# Side-chain substitutions in a minibinder against a Lichtheimia globin

A groove lined with nonpolar side chains and edged with polar groups poses two chemical problems. A binder must match the shape of the lining, and it must compensate for any hydrogen bonds to water that are lost on burial. The site studied here was such a surface, formed by helices and loops of a globin domain-containing protein from Lichtheimia.

Target sequence, possibly one domain of the protein: MSTTSVDLLRRKKFTRTTSSPKQPTDEQIELVRSSWERVSELRQESDSAAISPAHAFGLAFYDALFALEPETRLLFNNIFPQARALTGMISCLTRAPAAVTAATTVQQLQQLGSRHAQYNVHPDHLALVGPAFVSALKQRLGTEYTPDIGDAWLSAHAFAAHHMRIGLVTQLAWDGRGHHSTSATCTIQ

Starting binder sequence: MNLAVVIAAVALSQLIISAKENYFDRLAKEKGSSGKEKKKIRKKGRKVVKELRKDLRKFIKDFLKSA

Modelled complex:
Amino acid sequence: MSTTSVDLLRRKKFTRTTSSPKQPTDEQIELVRSSWERVSELRQESDSAAISPAHAFGLAFYDALFALEPETRLLFNNIFPQARALTGMISCLTRAPAAVTAATTVQQLQQLGSRHAQYNVHPDHLALVGPAFVSALKQRLGTEYTPDIGDAWLSAHAFAAHHMRIGLVTQLAWDGRGHHSTSATCTIQ
Amino acid sequence: MNLAVVIAAVALSQLIISAKENYFDRLAKEKGSSGKEKKKIRKKGRKVVKELRKDLRKFIKDFLKSA
Repeated sequence: MSTTSVDLLRRKKFTRTTSSPKQPTDEQIELVRSSWERVSELRQESDSAAISPAHAFGLAFYDALFALEPETRLLFNNIFPQARALTGMISCLTRAPAAVTAATTVQQLQQLGSRHAQYNVHPDHLALVGPAFVSALKQRLGTEYTPDIGDAWLSAHAFAAHHMRIGLVTQLAWDGRGHHSTSATCTIQ
Repeated sequence: MNLAVVIAAVALSQLIISAKENYFDRLAKEKGSSGKEKKKIRKKGRKVVKELRKDLRKFIKDFLKSA
């Protein structure tokens, strides 16, 4: 298998911290796709024979999330099937033809975030997903991991989290105006 | 919006759905004073999770339709 991501990695990008996220570049999109392909192929000696490498990535993601913020362990009690569901969806998406990359809008991200607001979602935990993904990528890719791969995933997460949070916060403000009270919310966010 | 962003959005949504599912299970255990009340709380949780999964599936389907 040819690894076109090697050519993309030669083109380093310095990403300074910004107050607003940018969409991933075409090079970063390819890094996400190719690194996922590798994650789905790489077995480690400690892996259970009963699970796929992609599923093992999902378990590593939850372990990383819990290490970054131990209180998140209380939010989840059935990570084995949840990790399988998450990574199965990622694999399904990455098998889509490359030409699918331009149709979804910022509005759709905000609508998805808005729908989650109706169910008392805690947006503070959204910020942990990107770092937890990178930690799991480092673990599962080993020496194949590069900072450019991590930056690509972080860029994607930052953009998605930003716009989903906008939709969530806007919906919470709308619900508060409609009721004059926020008795339905557990936290402000 | 591109594939990488869609993957991230799906991950965020799945994380939220998983946490909400657990929230209702804990709520039933902590606040359900009877078997009937525990069942009512869990039924509400299943409805909430079902709607979130429906929203996520629609988001994925809309992305894949553009292919």

The binder had 67 residues in two helices, the first supplying most of the contacts. Nothing was measured: the structures were predicted, and every binding outcome was inferred from them. Each trial changed one binder residue in the parent, meaning the best design up to that point.

Trial 1. The substitution p.Leu12Asn replaced a first-helix leucine that lay against target Leu126, Val129, Ala160, Ala161 and Met164. As far as binding the target went, it was predicted to be neutral, and the parent was retained. Asn12 kept contact with Leu126 and Met164 and formed a hydrogen bond to target His157. That bond may have offset the lost nonpolar packing.

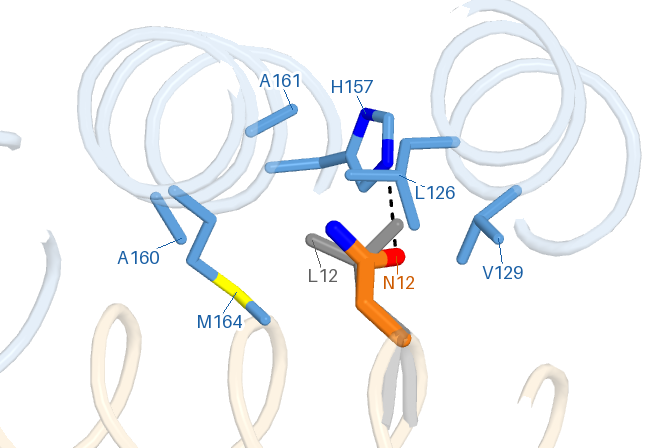
The substitution p.Leu12Asn, with the old side chain in gray, the new one in orange, and target residues including Leu126, His157 and Met164 in blue. Dashes in these pictures mark polar contacts in a single prediction; only those that persist from model to model count as bonds in the text.

Trial 2. One turn along the helix, p.Ile16Leu altered a residue that rested on target His116 and Leu126. Its computed effect was favorable for binding, and the variant became the parent. Leu16 touched the same two residues, but binder Lys20 gained packing on His116 and a hydrogen bond to its backbone, while binder Tyr23 met target Tyr119. Leucine branches farther from the backbone than isoleucine and suits a helix better, which perhaps let this segment settle against the target.

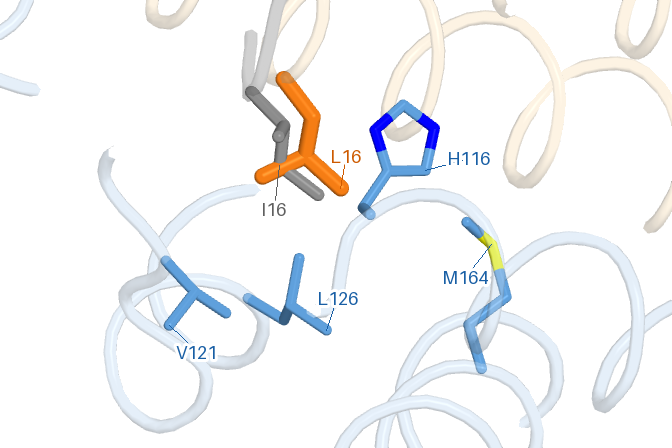
The substitution p.Ile16Leu beside target His116, Val121, Leu126 and Met164.

Trial 3. In p.Leu15Met, the original side chain contacted target Phe61, Tyr62, Phe76 and Val129, a largely aromatic cluster. The substitution was modelled as neutral for binding and was not kept. Met15 retained only Phe76 and Val129, and binder Arg26 lost its hydrogen bond to the backbone of target Leu74. A flexible nonpolar chain was apparently an adequate replacement despite those losses.

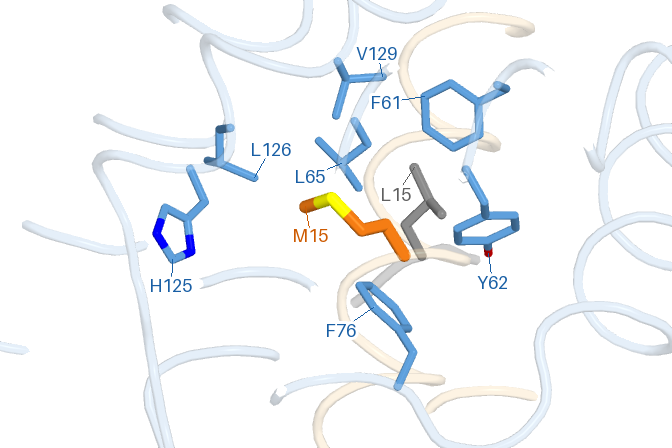
The substitution p.Leu15Met among target residues including Phe61, Tyr62, Phe76 and Val129.

Trial 4. The substitution p.Ser13Ala removed the hydroxyl from a serine that, in this parent, touched target Leu112. For binding, the prediction was neutral, so serine stayed. Ala13 only grazed target Leu112, His116 and Met164. Binder Leu16 gained contacts while binder Leu15, Ser18 and Ala19 each lost one, suggesting that the helix readjusted at little net cost.

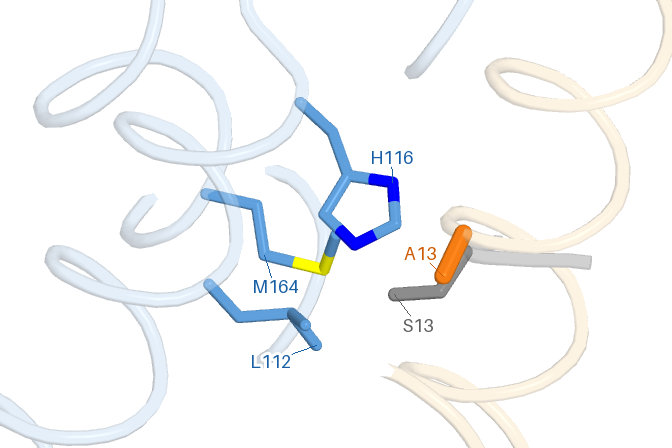
The substitution p.Ser13Ala near target Leu112, His116 and Met164.

Trial 5. Near the start of the first helix, p.Ala4Pro replaced an alanine nestled against target Pro24, Ile29 and Val32. The predicted effect was unfavorable for binding, and the parent stood. Pro4 touched the same three residues, but binder Leu15 lost target Phe61 and binder Leu56 lost target Met89. The local contacts did not explain the result, although a ring bulkier than alanine's methyl group may have shifted the helix.

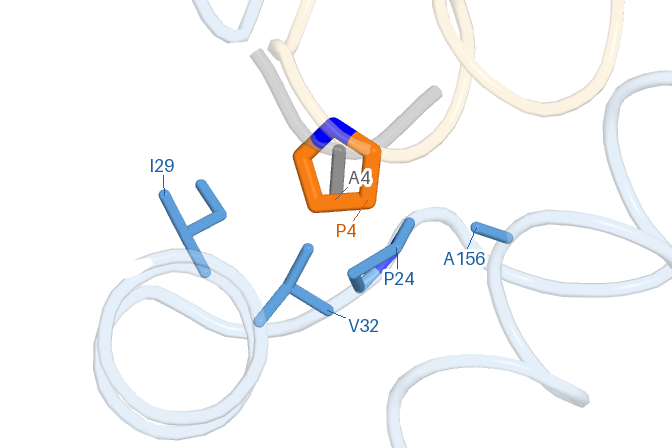
The substitution p.Ala4Pro beside target Pro24, Ile29, Val32 and Ala156.

Trial 6. At the binder's C-terminus, p.Ala67Met lengthened a residue that made only glancing contact with target Ala98. This substitution was expected to be neutral for binding and was set aside. Met67 reached target Ala96 and Pro97. Packing by a mobile chain end at the edge of the site probably contributed little.

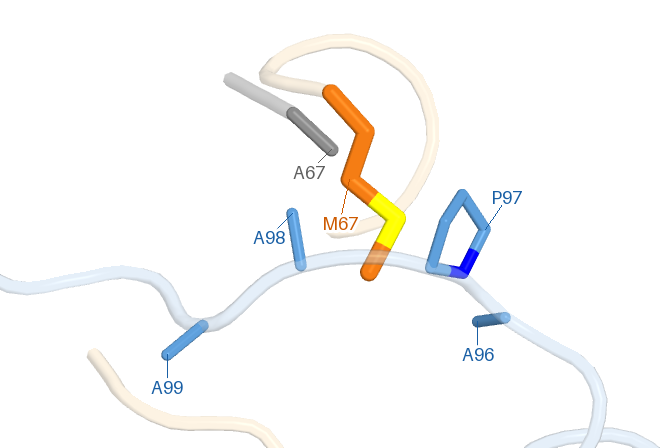
The substitution p.Ala67Met near target Ala96, Pro97, Ala98 and Ala99.

Trial 7. The substitution p.Tyr23Asn exchanged a first-helix tyrosine that leaned on Tyr119 and Asn120 in a target loop. Where binding was concerned, it was computed to be detrimental, and it was discarded. Asn23 scarcely reached Asn120. Binder Lys20 also lost its hydrogen bond to the backbone of target Gln118, and binder Lys44 lost contact with Tyr119. The small polar amide probably offered too little packing surface to make up for the ring.

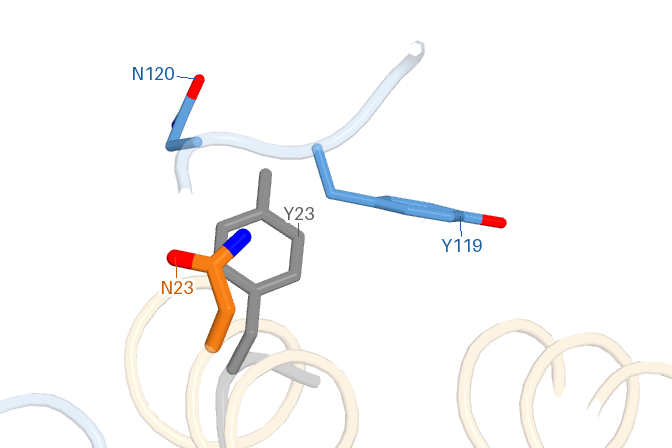
The substitution p.Tyr23Asn beside target Tyr119 and Asn120.

Trial 8. With p.Ile7Arg, a charged side chain replaced one that sat against target Ile90, Leu93 and Trp153. The modelled effect on binding was neutral, leaving the parent in place. Arg7 preserved all three contacts, added target Trp36 and donated a hydrogen bond to the backbone of Ile90. Its aliphatic stem could plausibly stand in for isoleucine while its charged tip found a polar partner.

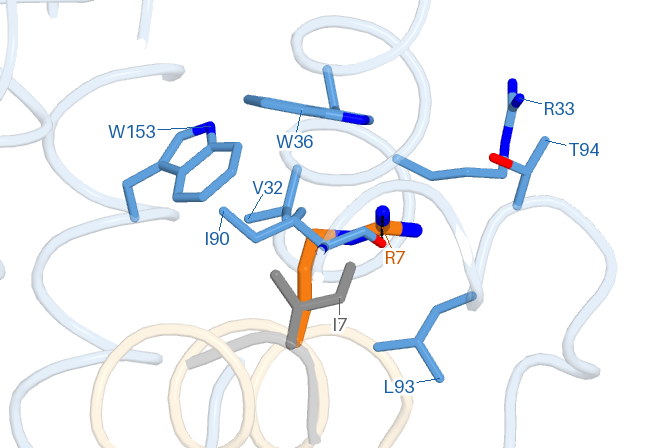
The substitution p.Ile7Arg among target residues including Trp36, Ile90, Leu93 and Trp153.

Trial 9. The substitution p.Tyr23Leu again replaced the tyrosine that contacted target Tyr119 and Asn120. It was predicted to be neutral for binding and was not adopted. Leu23 instead met Cys186 and Ile188 at the target's C-terminus. Taken with the asparagine variant, this suggested that nonpolar bulk mattered more here than the aromatic ring itself, though contacts with a chain end were uncertain support.

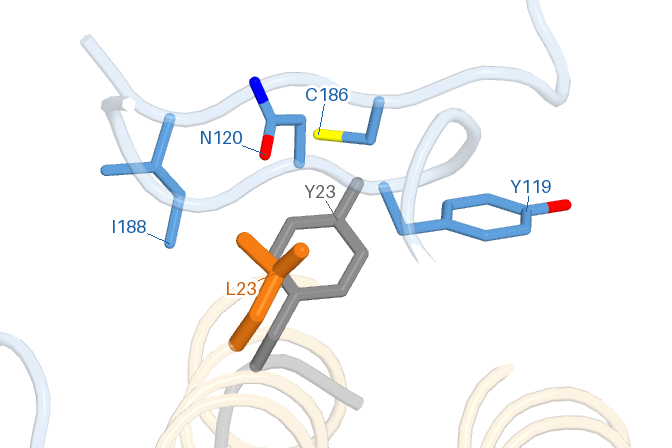
The substitution p.Tyr23Leu with target Tyr119, Asn120, Cys186 and Ile188.

Trial 10. In p.Asn22Thr, the outgoing asparagine bonded to the backbone of target Leu74 and Leu75 and lay against Leu75, Phe76 and Asn77. As far as predicted binding went, the substitution was beneficial, and it joined Leu16 in the new parent. Thr22 preserved the packing and the Leu75 bond. It gave up the Leu74 bond but gained hydrogen bonds to target Gln82 and to both the backbone and side chain of Asn77. A compact residue bearing a hydroxyl and a methyl group seemed well matched to this partly polar edge.

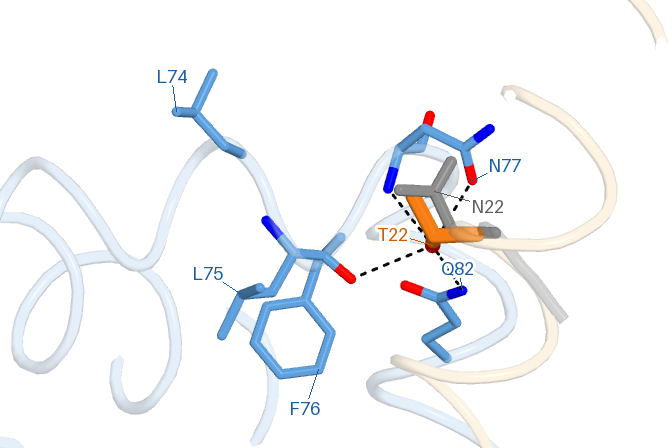
The substitution p.Asn22Thr beside target Leu74, Leu75, Phe76, Asn77 and Gln82.

Trial 11. Just ahead of the first helix, p.Asn2Tyr enlarged a residue that touched target Ile29. The computed effect was strongly unfavorable for binding, and asparagine was retained. Tyr2 lay against target Gln23 instead. Binder Met1 lost target Thr105 and Val106, and binder Leu3 lost target Ala99, so accommodating the ring appeared to displace both neighbors.

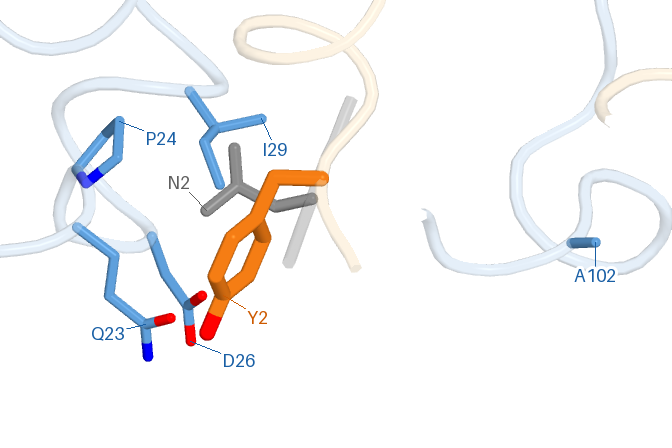
The substitution p.Asn2Tyr near target residues including Gln23, Pro24 and Ile29.

Trial 12. The substitution p.Ile17Asp put a carboxylate in place of a first-helix isoleucine that merely brushed target His116. It was modelled as unfavorable for binding and was dropped. Asp17 formed a hydrogen bond to His116, but binder Met1, Leu3 and Val6 each lost a contact. Aspartate is costly to strip of water and is a poor helix former, and either property may have outweighed the new bond.

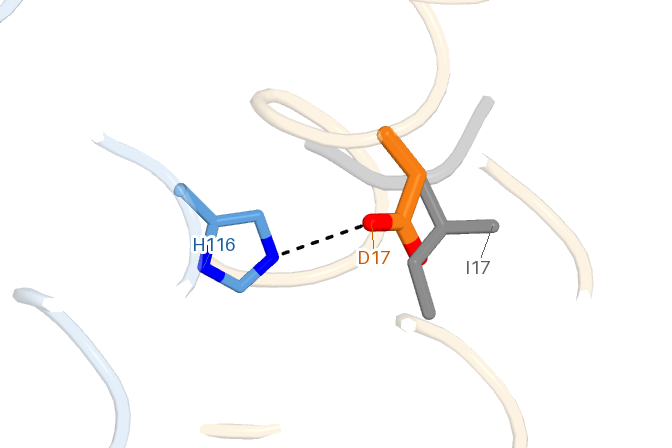
The substitution p.Ile17Asp beside target His116.

Trial 13. In p.Ala4Ile, a branched side chain replaced the methyl group facing target Pro24, Ile29 and Val32. With respect to binding, it was predicted to be severely detrimental, and the parent was unchanged. Ile4 kept those contacts and added target Ala152 and Ala156, yet binder Met1 lost target Gln23 and Thr104, including a backbone hydrogen bond to the latter. As with proline, the likely difficulty was too much bulk in a space that alanine already filled.

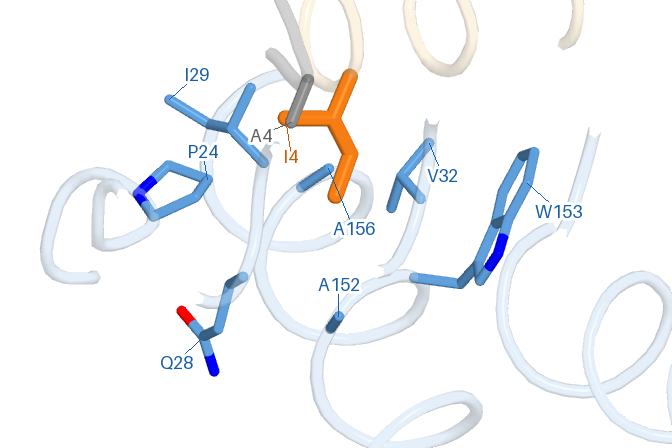
The substitution p.Ala4Ile among target residues including Pro24, Ile29, Val32, Ala152 and Ala156.

Trial 14. The substitution p.Met1Phe altered the binder's first residue, which touched target Gln23, Thr104, Thr105, Val106, Leu109 and Phe159 and made a backbone-to-backbone hydrogen bond with Thr104. Its expected effect on binding was highly unfavorable, so methionine remained. Phe1 lost all of these interactions and rested only on target Ile29. The rigid ring presumably could not enter the space reached by methionine's slender, flexible chain.

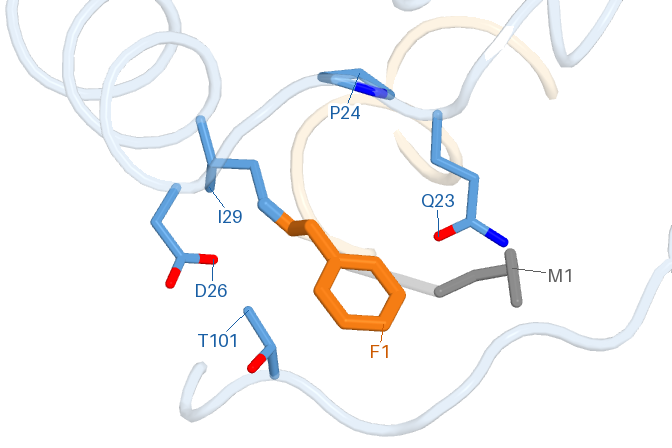
The substitution p.Met1Phe, with the old binder laid onto the new pose, near target residues including Gln23, Ile29 and Thr101.

Trial 15. Midway along the first helix, p.Gln14Ala shortened a side chain that lay across target Ala85, Leu86 and Met89. The substitution was computed to be unfavorable for binding and was not carried forward. Ala14 barely reached Leu86 and Met89, and binder Met1 and Leu3 also lost contacts. Although polar at its tip, glutamine had probably supplied useful packing through its methylene groups.

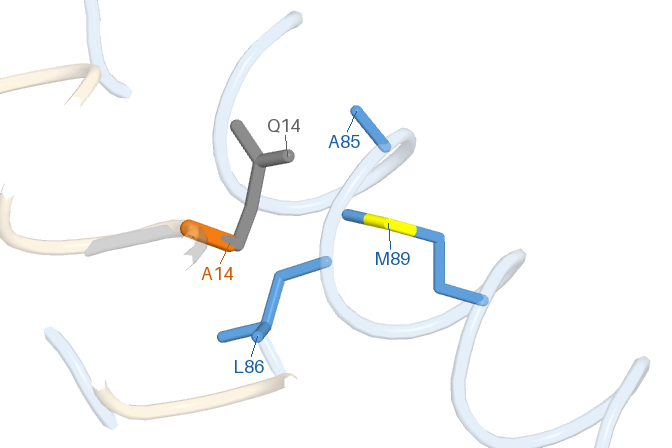
The substitution p.Gln14Ala beside target Ala85, Leu86 and Met89.

The best design overall was p.Ile16Leu/p.Asn22Thr. It was predicted to bind far better than the starting design, and its interface was modelled with confidence.

Final binder sequence: MNLAVVIAAVALSQLLISAKETYFDRLAKEKGSSGKEKKKIRKKGRKVVKELRKDLRKFIKDFLKSA

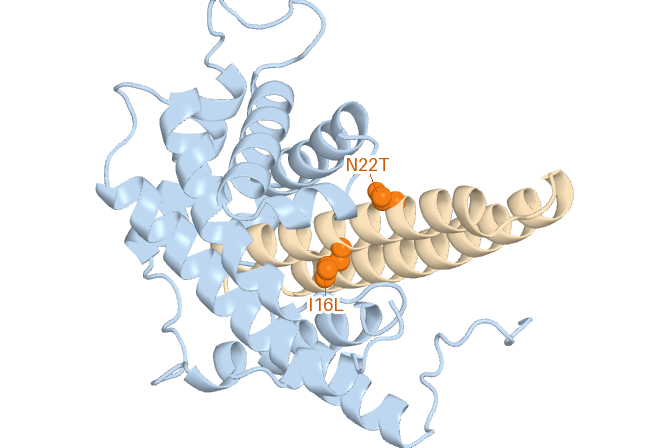
The whole final complex, with the target in pale blue, the binder in pale orange, and the side chains that differ from the start as orange spheres.

For this target, the predictions favored a closely fitted binder N-terminus: flexible Met1 reaching target Val106, Leu109 and Phe159, modestly sized Asn2, and small Ala4 against target Pro24, Ile29 and Val32. Farther along the helix, they favored a side chain long enough to cover target Leu86 and Met89 at binder position 14, and leucine over isoleucine at 16. At the far end, they preferred threonine at 22, bonded to target Asn77 and Gln82, and a sizeable, largely nonpolar residue at 23.

Binder positions 7, 12 and 15 packed into the groove but tolerated the replacements tried, polar ones at 7 and 12 having found hydrogen-bond partners. The second helix added Phe59 against target Leu109 and Leu112 and a salt bridge from Asp55 to target Arg115, neither of which was tested. The predictions argued against aromatic rings at binder positions 1 and 2, added bulk at 4, aspartate at 17, and small replacements at 14 and 23. A new local contact was no assurance of better predicted binding, particularly when the binder's N-terminus lost contacts in exchange.